# Antibody variants against a DUF1491 family protein

The target is a DUF1491 family protein from Acetobacteraceae.

Target sequence: MGARLKTGLWVRAVLRRISSDGTSAMVLKKGDEDAGAVLIVLTDRSGGTGVLREDGNGWARVDATDPAGVDAYLERQKKYDPDLWIIELEMRDVSQPIERTLGSRRLDLDEEA

Starting antibody Fv, numbered sequentially along each chain: VH: QVQLVQSGAEVKKPGASVKVSCKASGYTITGFYSHWVRQAPGQGLEWMGWIDTSDGETNYAQKVQGRVTMTADTSTSTAYMDLRSLRSDDTAVYYCARSWDKTPMYVWGQGTTVTVSS VL: DIVMTQTPLSLSVTPGQPASISCKSSQSLVDSDGDDALYWYLQKPGQPPQLLIYEADLRASGVPDRFSGSGSGTDFTLKISRVEAEDVGIYYCMQDLEVPFTFGQGTKVEIK

Co-folded model of the target and the binder:
């Protein structure tokens, strides 16, 4: 089991790092500072939406295809896990990958491709 | 991308009631908390309360307790604030605002002017 | 209720110059997580309030980096490193440590 940054520290690092062309970030819901799980809500100016959840050493897109589906998913997750963090990322285009930019929660970042 | 669109201006007499609506449109992140904040002419902001739209729990500022009812209709993504027994000092612009947790109020409606005069 | 006191109540600033607004609370705003329950809003003329800063020093999405928040406990500051014409309006601090949530009286910022 590799060491992980405390979630609060990781979130603040991501907020700082995500200053790229056209991307901004915000904490929508604070979770547990030590070990809270993280959901990433993706939005763009064309009305696109997406959600990323943690998946092993990376991120997986949740199968929610529209804003109402995203809202329903997030409400269920918040009810089941009150320690959950929700972070919004406003992107130029939600269809573009962002997962590498987010990076891993683990200090042992030597992942085989 | 979330837009909150409020119902139109109202003119009321003392003793009447007013119900203001706040509909989320566009990219919608519903559930969680809907807040109401008012601003009397030339004055600062006054928080009135919130409703947790996921379970209907409310929390009202003591100053309006007993006169206000906040409700939500998740099927239409609309929140409502009903203020009863209106007085002239209830004249204000009434804003709705949304948050994912109890705060922050990160998106606001355009405001609804309520004028109470005899 | 927690009283929020802003100073100054009015600022007139030459474009491109810095501005600084103070907010003091009647009691500590440090919550159980050790975070400050302090927020800054801007209300531009004819517009609803918009969130600038949450938890004392975090910028909301889309807020330019010329805005920064600082402070802890009872003393907080909002700084604008270079005031632009679009920054005109009334700035409010707010606390959410306890209900009712309360705002400062506002600081009007104008361009000279």
């Amino acid at each position: 089991m590799g060491a992980r940054l405390k979630t609060g520290l990781w979130v603040r690092a991501v907020l700082r790092r995500i200053s790229s062309d056209g991307t901004s970030a915000m904490v929508l819901k604070k979770g547990d500072e030590d070990a809270g799980a993280v959901l990433i809500v993706l939005t763009d100016r064309s009305g696109g939406t997406g959600v990323l959840r943690e998946d092993g050493n990376g991120w997986a897109r949740v199968d929610a295809t529209d804003p109402a589906g995203v809202d329903a998913y997030l409400e269920r997750q918040k009810k089941y896990d009150p320690d959950l963090w929700i972070i919004e990322l406003e992107m130029r285009d939600v269809s573009q990958p962002i997962e590498r930019t987010l990076g891993s929660r683990r200090l042992d970042l030597d992942e085989e491709a | 991308q979330v837009q909150l669109v409020q119902s139109g201006a109202e003119v009321k007499k003392p003793g009447a009631s007013v119900k203001v609506s706040c509909k989320a449109s566009g990219y919608t992140i519903t559930g969680f908390y809907s807040h109401w904040v008012r601003q009397a002419p030339g004055q600062g902001l006054e928080w009135m309360g919130w409703i947790d739209t996921s379970d209907g729990e409310t929390n009202y500022a003591q100053k309006v307790q007993g006169r206000v009812t906040m409700t939500a209709d998740t099927s239409t993504s609309t929140a409502y604030m009903d203020l009863r027994s209106l007085r002239s000092d209830d004249t204000a612009v009434y804003y709705c605002a949304r948050s994912w947790d109890k705060t922050p109020m990160y998106v606001w409606g355009q405001g609804t002017t309520v004028t109470v005069s005899s | 209720d927690i009283v929020m006191t802003q100073t100054p109540l009015s600022l007139s600033v030459t474009p491109g110059q810095p501005a600084s607004i103070s907010c003091k609370s009647s009691q500590s705003l440090v919550d159980s997580d050790g975070d400050d329950a302090l927020y800054w809003y801007l209300q531009k003329p004819g517009q609803p309030p918009q969130l600038l800063i949450y938890e004392a020093d975090l910028r909301a999405s889309g807020v330019p980096d010329r805005f920064s928040g600082s402070g802890s406990g009872t003393d907080f500051t909002l700084k604008i490193s270079r005031v632009e014409a679009e920054d005109v309006g009334i700035y409010y601090c707010m606390q959410d440590l306890e209900v009712p949530f309360t705002f400062g009286q506002g600081t009007k910022v104008e361009i000279k």

All structures and binding outcomes here are computed predictions, not measurements.

## Heavy CDR-H1

What follows from changing heavy threonine 28 to serine and phenylalanine 32 to tyrosine?

Result: Computed binding goes up, and this variant becomes the incumbent, the design that later substitutions build on. Heavy Phe32 only grazes target Glu75, whereas Tyr32 rests against Glu75 and Lys78. Position 28 stays peripheral, and light-chain contacts with target Arg12 disappear. Tyrosine may suit its charged surroundings, but neither substitution is tested alone.

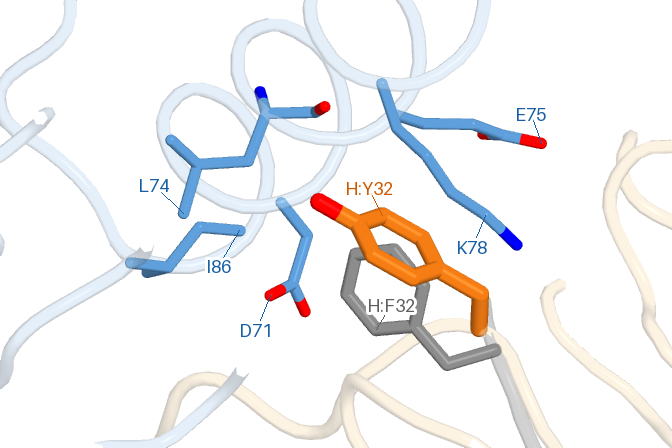
Heavy phenylalanine 32 (gray) to tyrosine (orange), with target residues including Glu75 and Lys78 in blue. Each close-up shows one of several predicted models, with close polar atoms joined by dashes; the discussion ignores those that don't recur across predictions.

How does heavy isoleucine 29 to threonine fare?

Result: Predicted affinity decreases, so the incumbent stays. Isoleucine nestles against target Val41 and Val70, while threonine offers a backbone hydrogen bond to target Asp71, probably a poor exchange for hydrophobic packing.

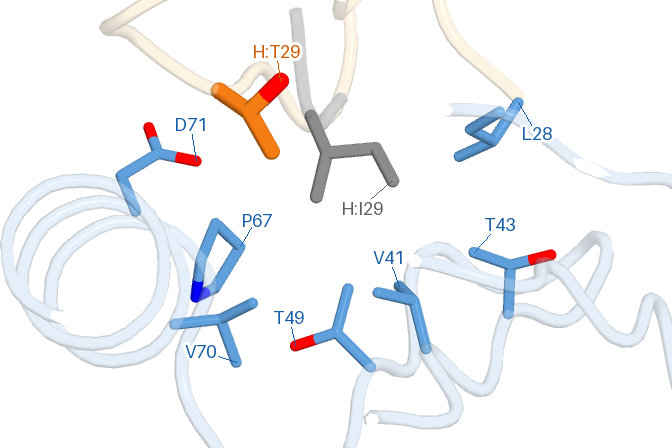
Heavy isoleucine 29 to threonine, with target Val41, Val70 and Asp71.

## The light chain and the heavy loops

What happens with light tyrosine 54 to phenylalanine in the framework and serine 61 to aspartate in CDR-L2?

Result: The predicted effect is strongly negative, and both are dropped. No reliable pose emerges. Phenylalanine cannot make light Tyr54's hydrogen bond to the target Val27 backbone, and aspartate might repel target Glu88, the partner of light Ser61.

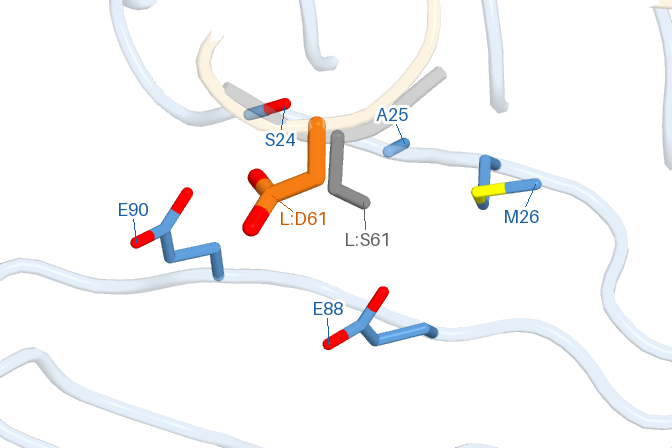
Light serine 61 to aspartate, overlaid on the incumbent's pose near target Met26 and Glu88.

What about heavy serine 28 to phenylalanine, tryptophan 100 to tyrosine and threonine 103 to methionine, with light tyrosine 54 to threonine?

Result: This is a poorer predicted binder, and the incumbent holds. In CDR-H3, heavy Tyr100 keeps tryptophan's contacts with target Leu28, Leu74 and Ile86, while heavy positions 28 and 103 remain marginal. Light Thr54 loses hold of target Met26 and Val27, which may outweigh new salt bridges elsewhere.

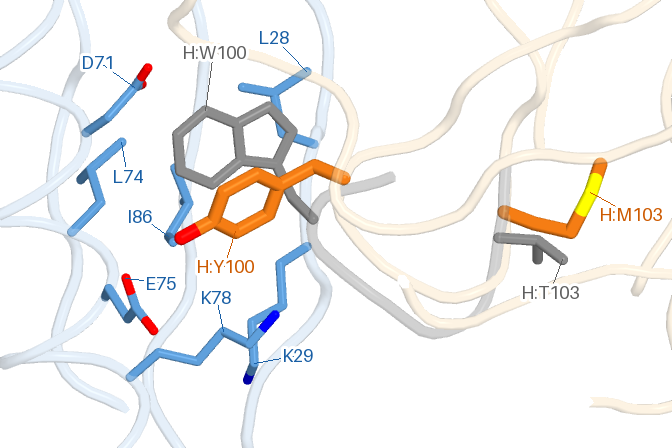
Heavy tryptophan 100 to tyrosine and threonine 103 to methionine, with target Leu28, Leu74 and Ile86.

How does binding respond to heavy tyrosine 27 to leucine, isoleucine 29 to phenylalanine and tyrosine 106 to threonine, plus light aspartate 33 to proline in CDR-L1?

Result: Computed binding goes down, and none is kept. Heavy position 27 stays peripheral, Phe29 loses isoleucine's packing, and Thr106 retains target Met26 but gives up Leu28 and Glu88. Light Pro33 forfeits a salt bridge to target Lys30. Any of these losses could contribute.

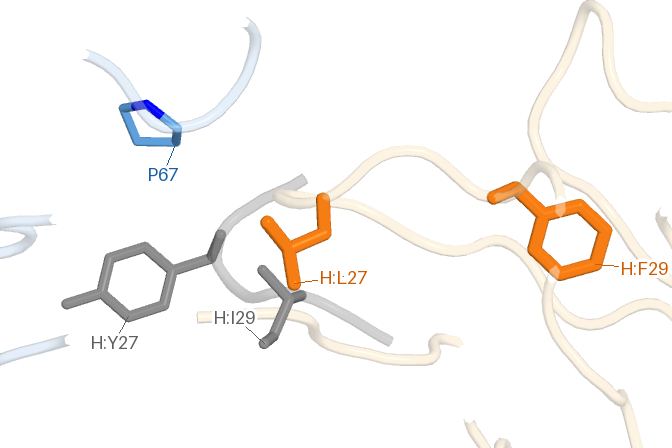
Heavy isoleucine 29 to phenylalanine and tyrosine 27 to leucine near target Pro67, with the incumbent overlaid on the new pose.

What comes of heavy serine 54 to glutamate in CDR-H2 and tryptophan 100 to arginine?

Result: Predicted affinity is essentially unchanged, and the incumbent remains. The antibody sits differently, with heavy Arg100 pairing with target Glu88 and Glu90 instead of occupying tryptophan's hydrophobic patch. Heavy Glu54 loses serine's contact with target Glu75. The new salt bridges may offset the lost packing.

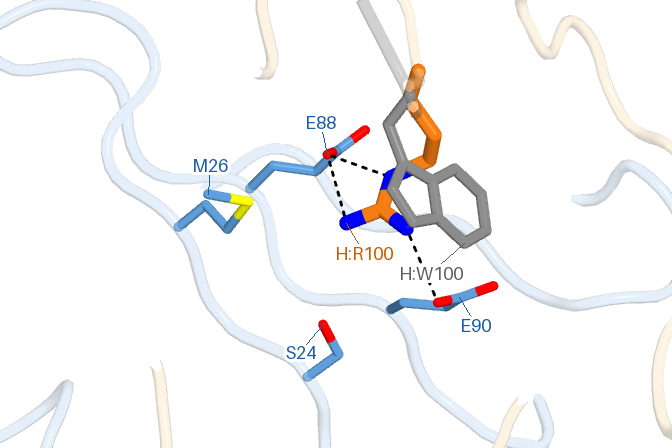
Heavy tryptophan 100 to arginine near target Glu88 and Glu90, with the incumbent overlaid on the new pose.

What follows from heavy aspartate 52 to glutamate and tryptophan 100 to leucine, with light aspartate 33 to arginine and tyrosine 54 to asparagine?

Result: Predicted affinity increases, making this the incumbent. Light Asp33 pairs with target Lys30 but lies near the like-charged Glu33; arginine instead pairs with Glu33 and hydrogen-bonds to the target Gly31 backbone. Light Asn54 bonds to the target backbone at Ala25 rather than Val27. Heavy Leu100 still touches target Leu28 and Ile86 and adds a backbone hydrogen bond to Lys78, while heavy position 52 loses its salt bridge to that lysine. Better charge matching may help, though no substitution is isolated.

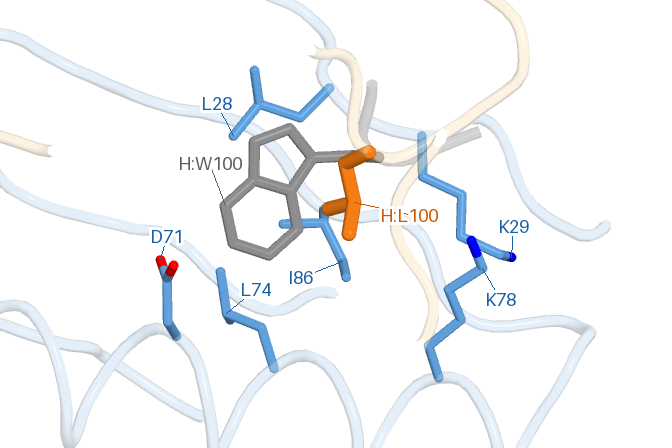
Heavy tryptophan 100 to leucine, with target Leu28, Lys78 and Ile86.

What is the effect of heavy aspartate 101 to glutamine and proline 104 to valine, with light arginine 33 to tryptophan and glutamate 55 to leucine?

Result: Computed binding goes down sharply, and the variant is set aside. Its pose is too uncertain to interpret. In the incumbent, heavy Asp101 touches target Lys29 and heavy Pro104 grazes target Val27. Light Arg33 and Glu55 pair with target Glu33 and Lys30, so removing their charges is a plausible cost.

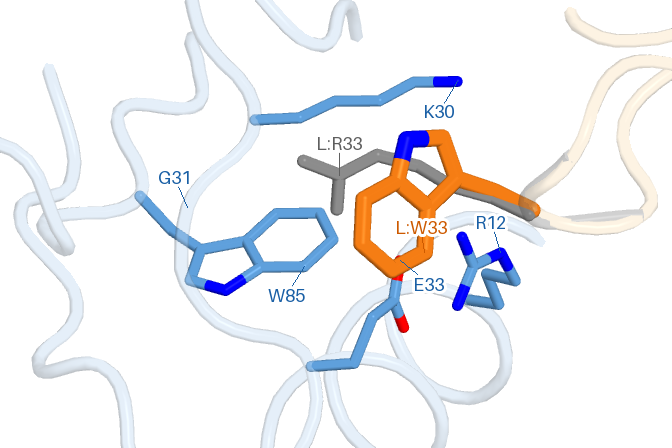
Light arginine 33 to tryptophan, overlaid on the incumbent's pose near target Lys30 and Glu33.

## Around target Asp71 and Arg12

How do heavy tyrosine 27 to histidine and light arginine 59 to lysine fare?

Result: The variant is a much poorer predicted binder and is not kept. The pose shifts, and heavy His27 meets target Thr43 in place of Pro67, Ala68 and Asp71. In CDR-L2, Lys59 preserves arginine's charge but loses its hydrogen bonds to the target backbone at Ser19 and Ala25.

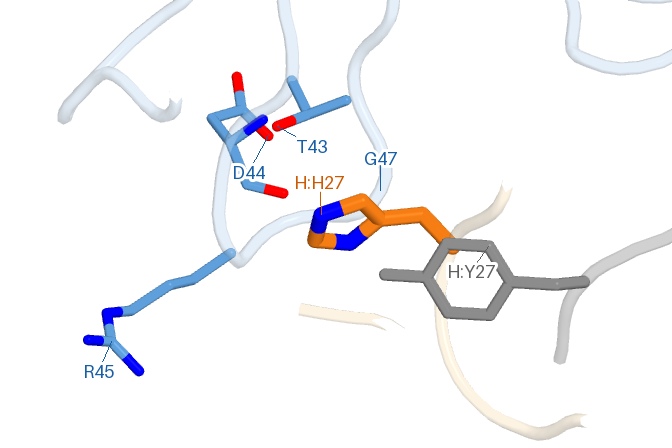
Heavy tyrosine 27 to histidine near target Thr43, with the incumbent overlaid on the new pose.

What does light aspartate 35 to asparagine do in CDR-L1?

Result: The predicted effect is negative, so aspartate stays. Its salt bridges with target Arg12 and Lys30 give way to a hydrogen bond with Arg12, and light Glu55 also loses its bridge to Lys30. Since the side chains are similar in size, charge probably matters here.

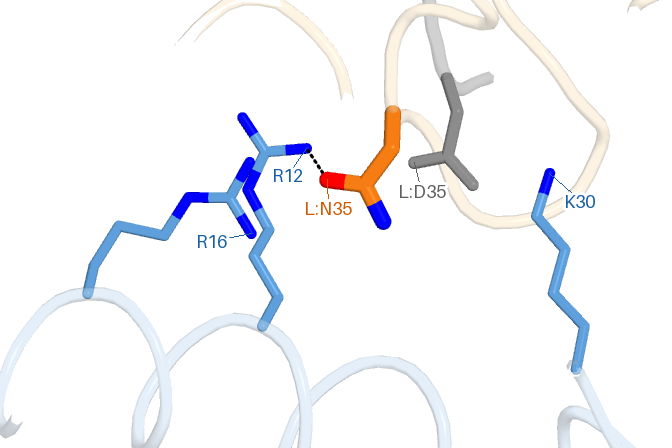
Light aspartate 35 to asparagine, with target Arg12, Arg16 and Lys30.

What about heavy tyrosine 32 to histidine with light aspartate 57 to glutamate?

Result: Predicted affinity decreases greatly, leaving the incumbent in place. In a shifted pose, heavy His32 hydrogen-bonds to target Glu75 and Lys78 rather than Asp71, which also loses heavy Arg98. Light position 57 switches from target Arg16 to Arg12. The new partners apparently fail to compensate.

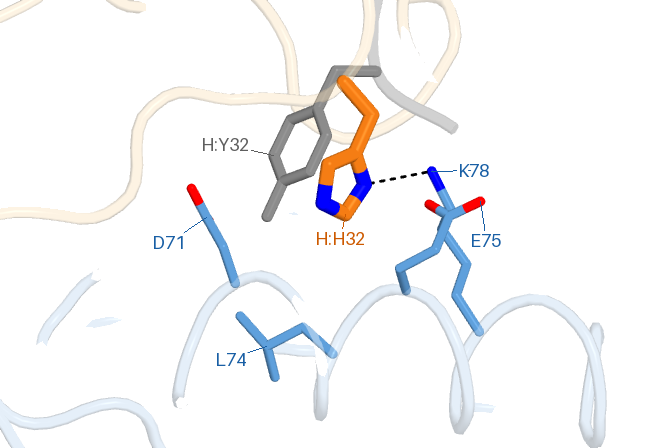
Heavy tyrosine 32 to histidine, with target Asp71, Glu75 and Lys78.

What happens with heavy arginine 98 to lysine and light aspartate 35 to tyrosine?

Result: Computed binding goes down steeply, and neither is retained. Heavy Lys98 keeps the salt bridge to target Asp71 and adds Glu75, but heavy Tyr32 loses its hydrogen bonds to Asp71. Light Tyr35 merely leans on target Arg12, without aspartate's salt bridges. Either substitution could be responsible.

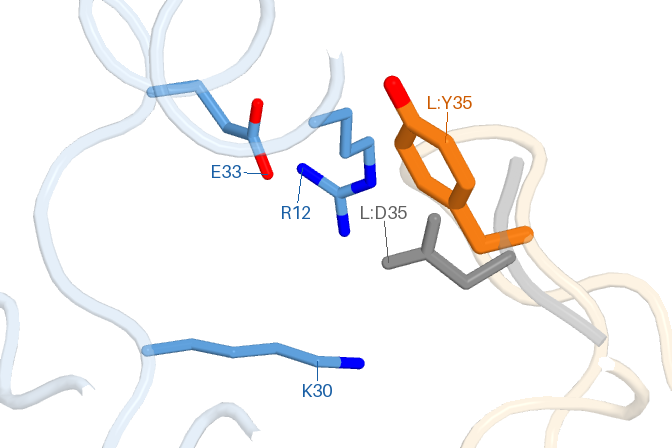
Light aspartate 35 to tyrosine, with target Arg12 and Lys30.

## Heavy CDR-H3

How does heavy leucine 100 to lysine fare?

Result: The predicted effect is strongly negative, so leucine stays. No dependable pose is found. Leucine lies against target Leu28, Lys78 and Ile86, where a positive charge is probably unwelcome. Consistent with this, the earlier Arg100 variant holds level in a different pose.

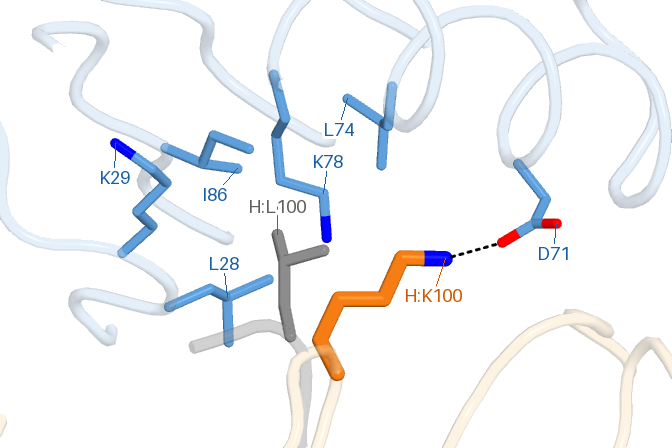
Heavy leucine 100 to lysine, with target Leu28, Lys78 and Ile86.

How does heavy proline 104 to tyrosine fare?

Result: This is a better predicted binder and becomes the incumbent. Proline only brushes target Val27, whereas tyrosine hydrogen-bonds to its backbone, and light Glu55 now touches that valine too. These gains seem to outweigh heavy Leu100's lost contact with target Leu28.

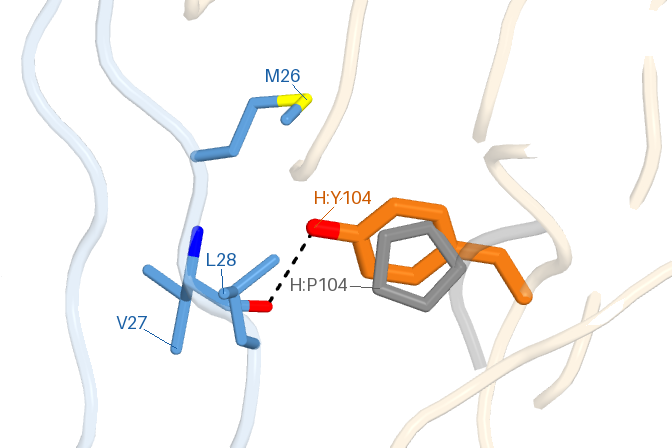
Heavy proline 104 to tyrosine, with target Met26, Val27 and Leu28.

## The whole interface

This last variant is the best overall, with far higher predicted affinity than the start. It carries heavy Ser28, Tyr32, Glu52, Leu100 and Tyr104, and light Arg33 and Asn54.

Final sequence: VH: QVQLVQSGAEVKKPGASVKVSCKASGYSITGYYSHWVRQAPGQGLEWMGWIETSDGETNYAQKVQGRVTMTADTSTSTAYMDLRSLRSDDTAVYYCARSLDKTYMYVWGQGTTVTVSS VL: DIVMTQTPLSLSVTPGQPASISCKSSQSLVDSRGDDALYWYLQKPGQPPQLLINEADLRASGVPDRFSGSGSGTDFTLKISRVEAEDVGIYYCMQDLEVPFTFGQGTKVEIK

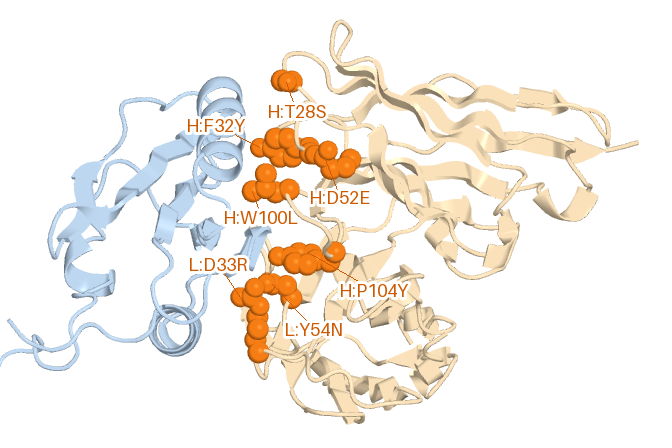
The final complex, with the target pale blue, the binder pale orange and substituted side chains as orange spheres.

The predictions favor heavy Tyr27, Tyr32 and Arg98 around Asp71 on the target helix, and an uncharged, hydrophobic side chain at heavy 100 near target Ile86. Along the target strand from Ala25 to Leu28, they favor side chains that hydrogen-bond to the backbone, as light Asn54 and heavy Tyr104 do, with aromatic packing from heavy Tyr106. They also favor complementary charges: light Asp35, Glu55 and Asp57 facing the target's Arg12, Arg16 and Lys30 cluster, and light Arg33 facing target Glu33.

Single substitutions argue against threonine at heavy 29, lysine at heavy 100 and neutralizing light 35. Combined substitutions suggest, less firmly, avoiding even conservative changes that disturb the hydrogen bonds of heavy Tyr32 or light Arg59.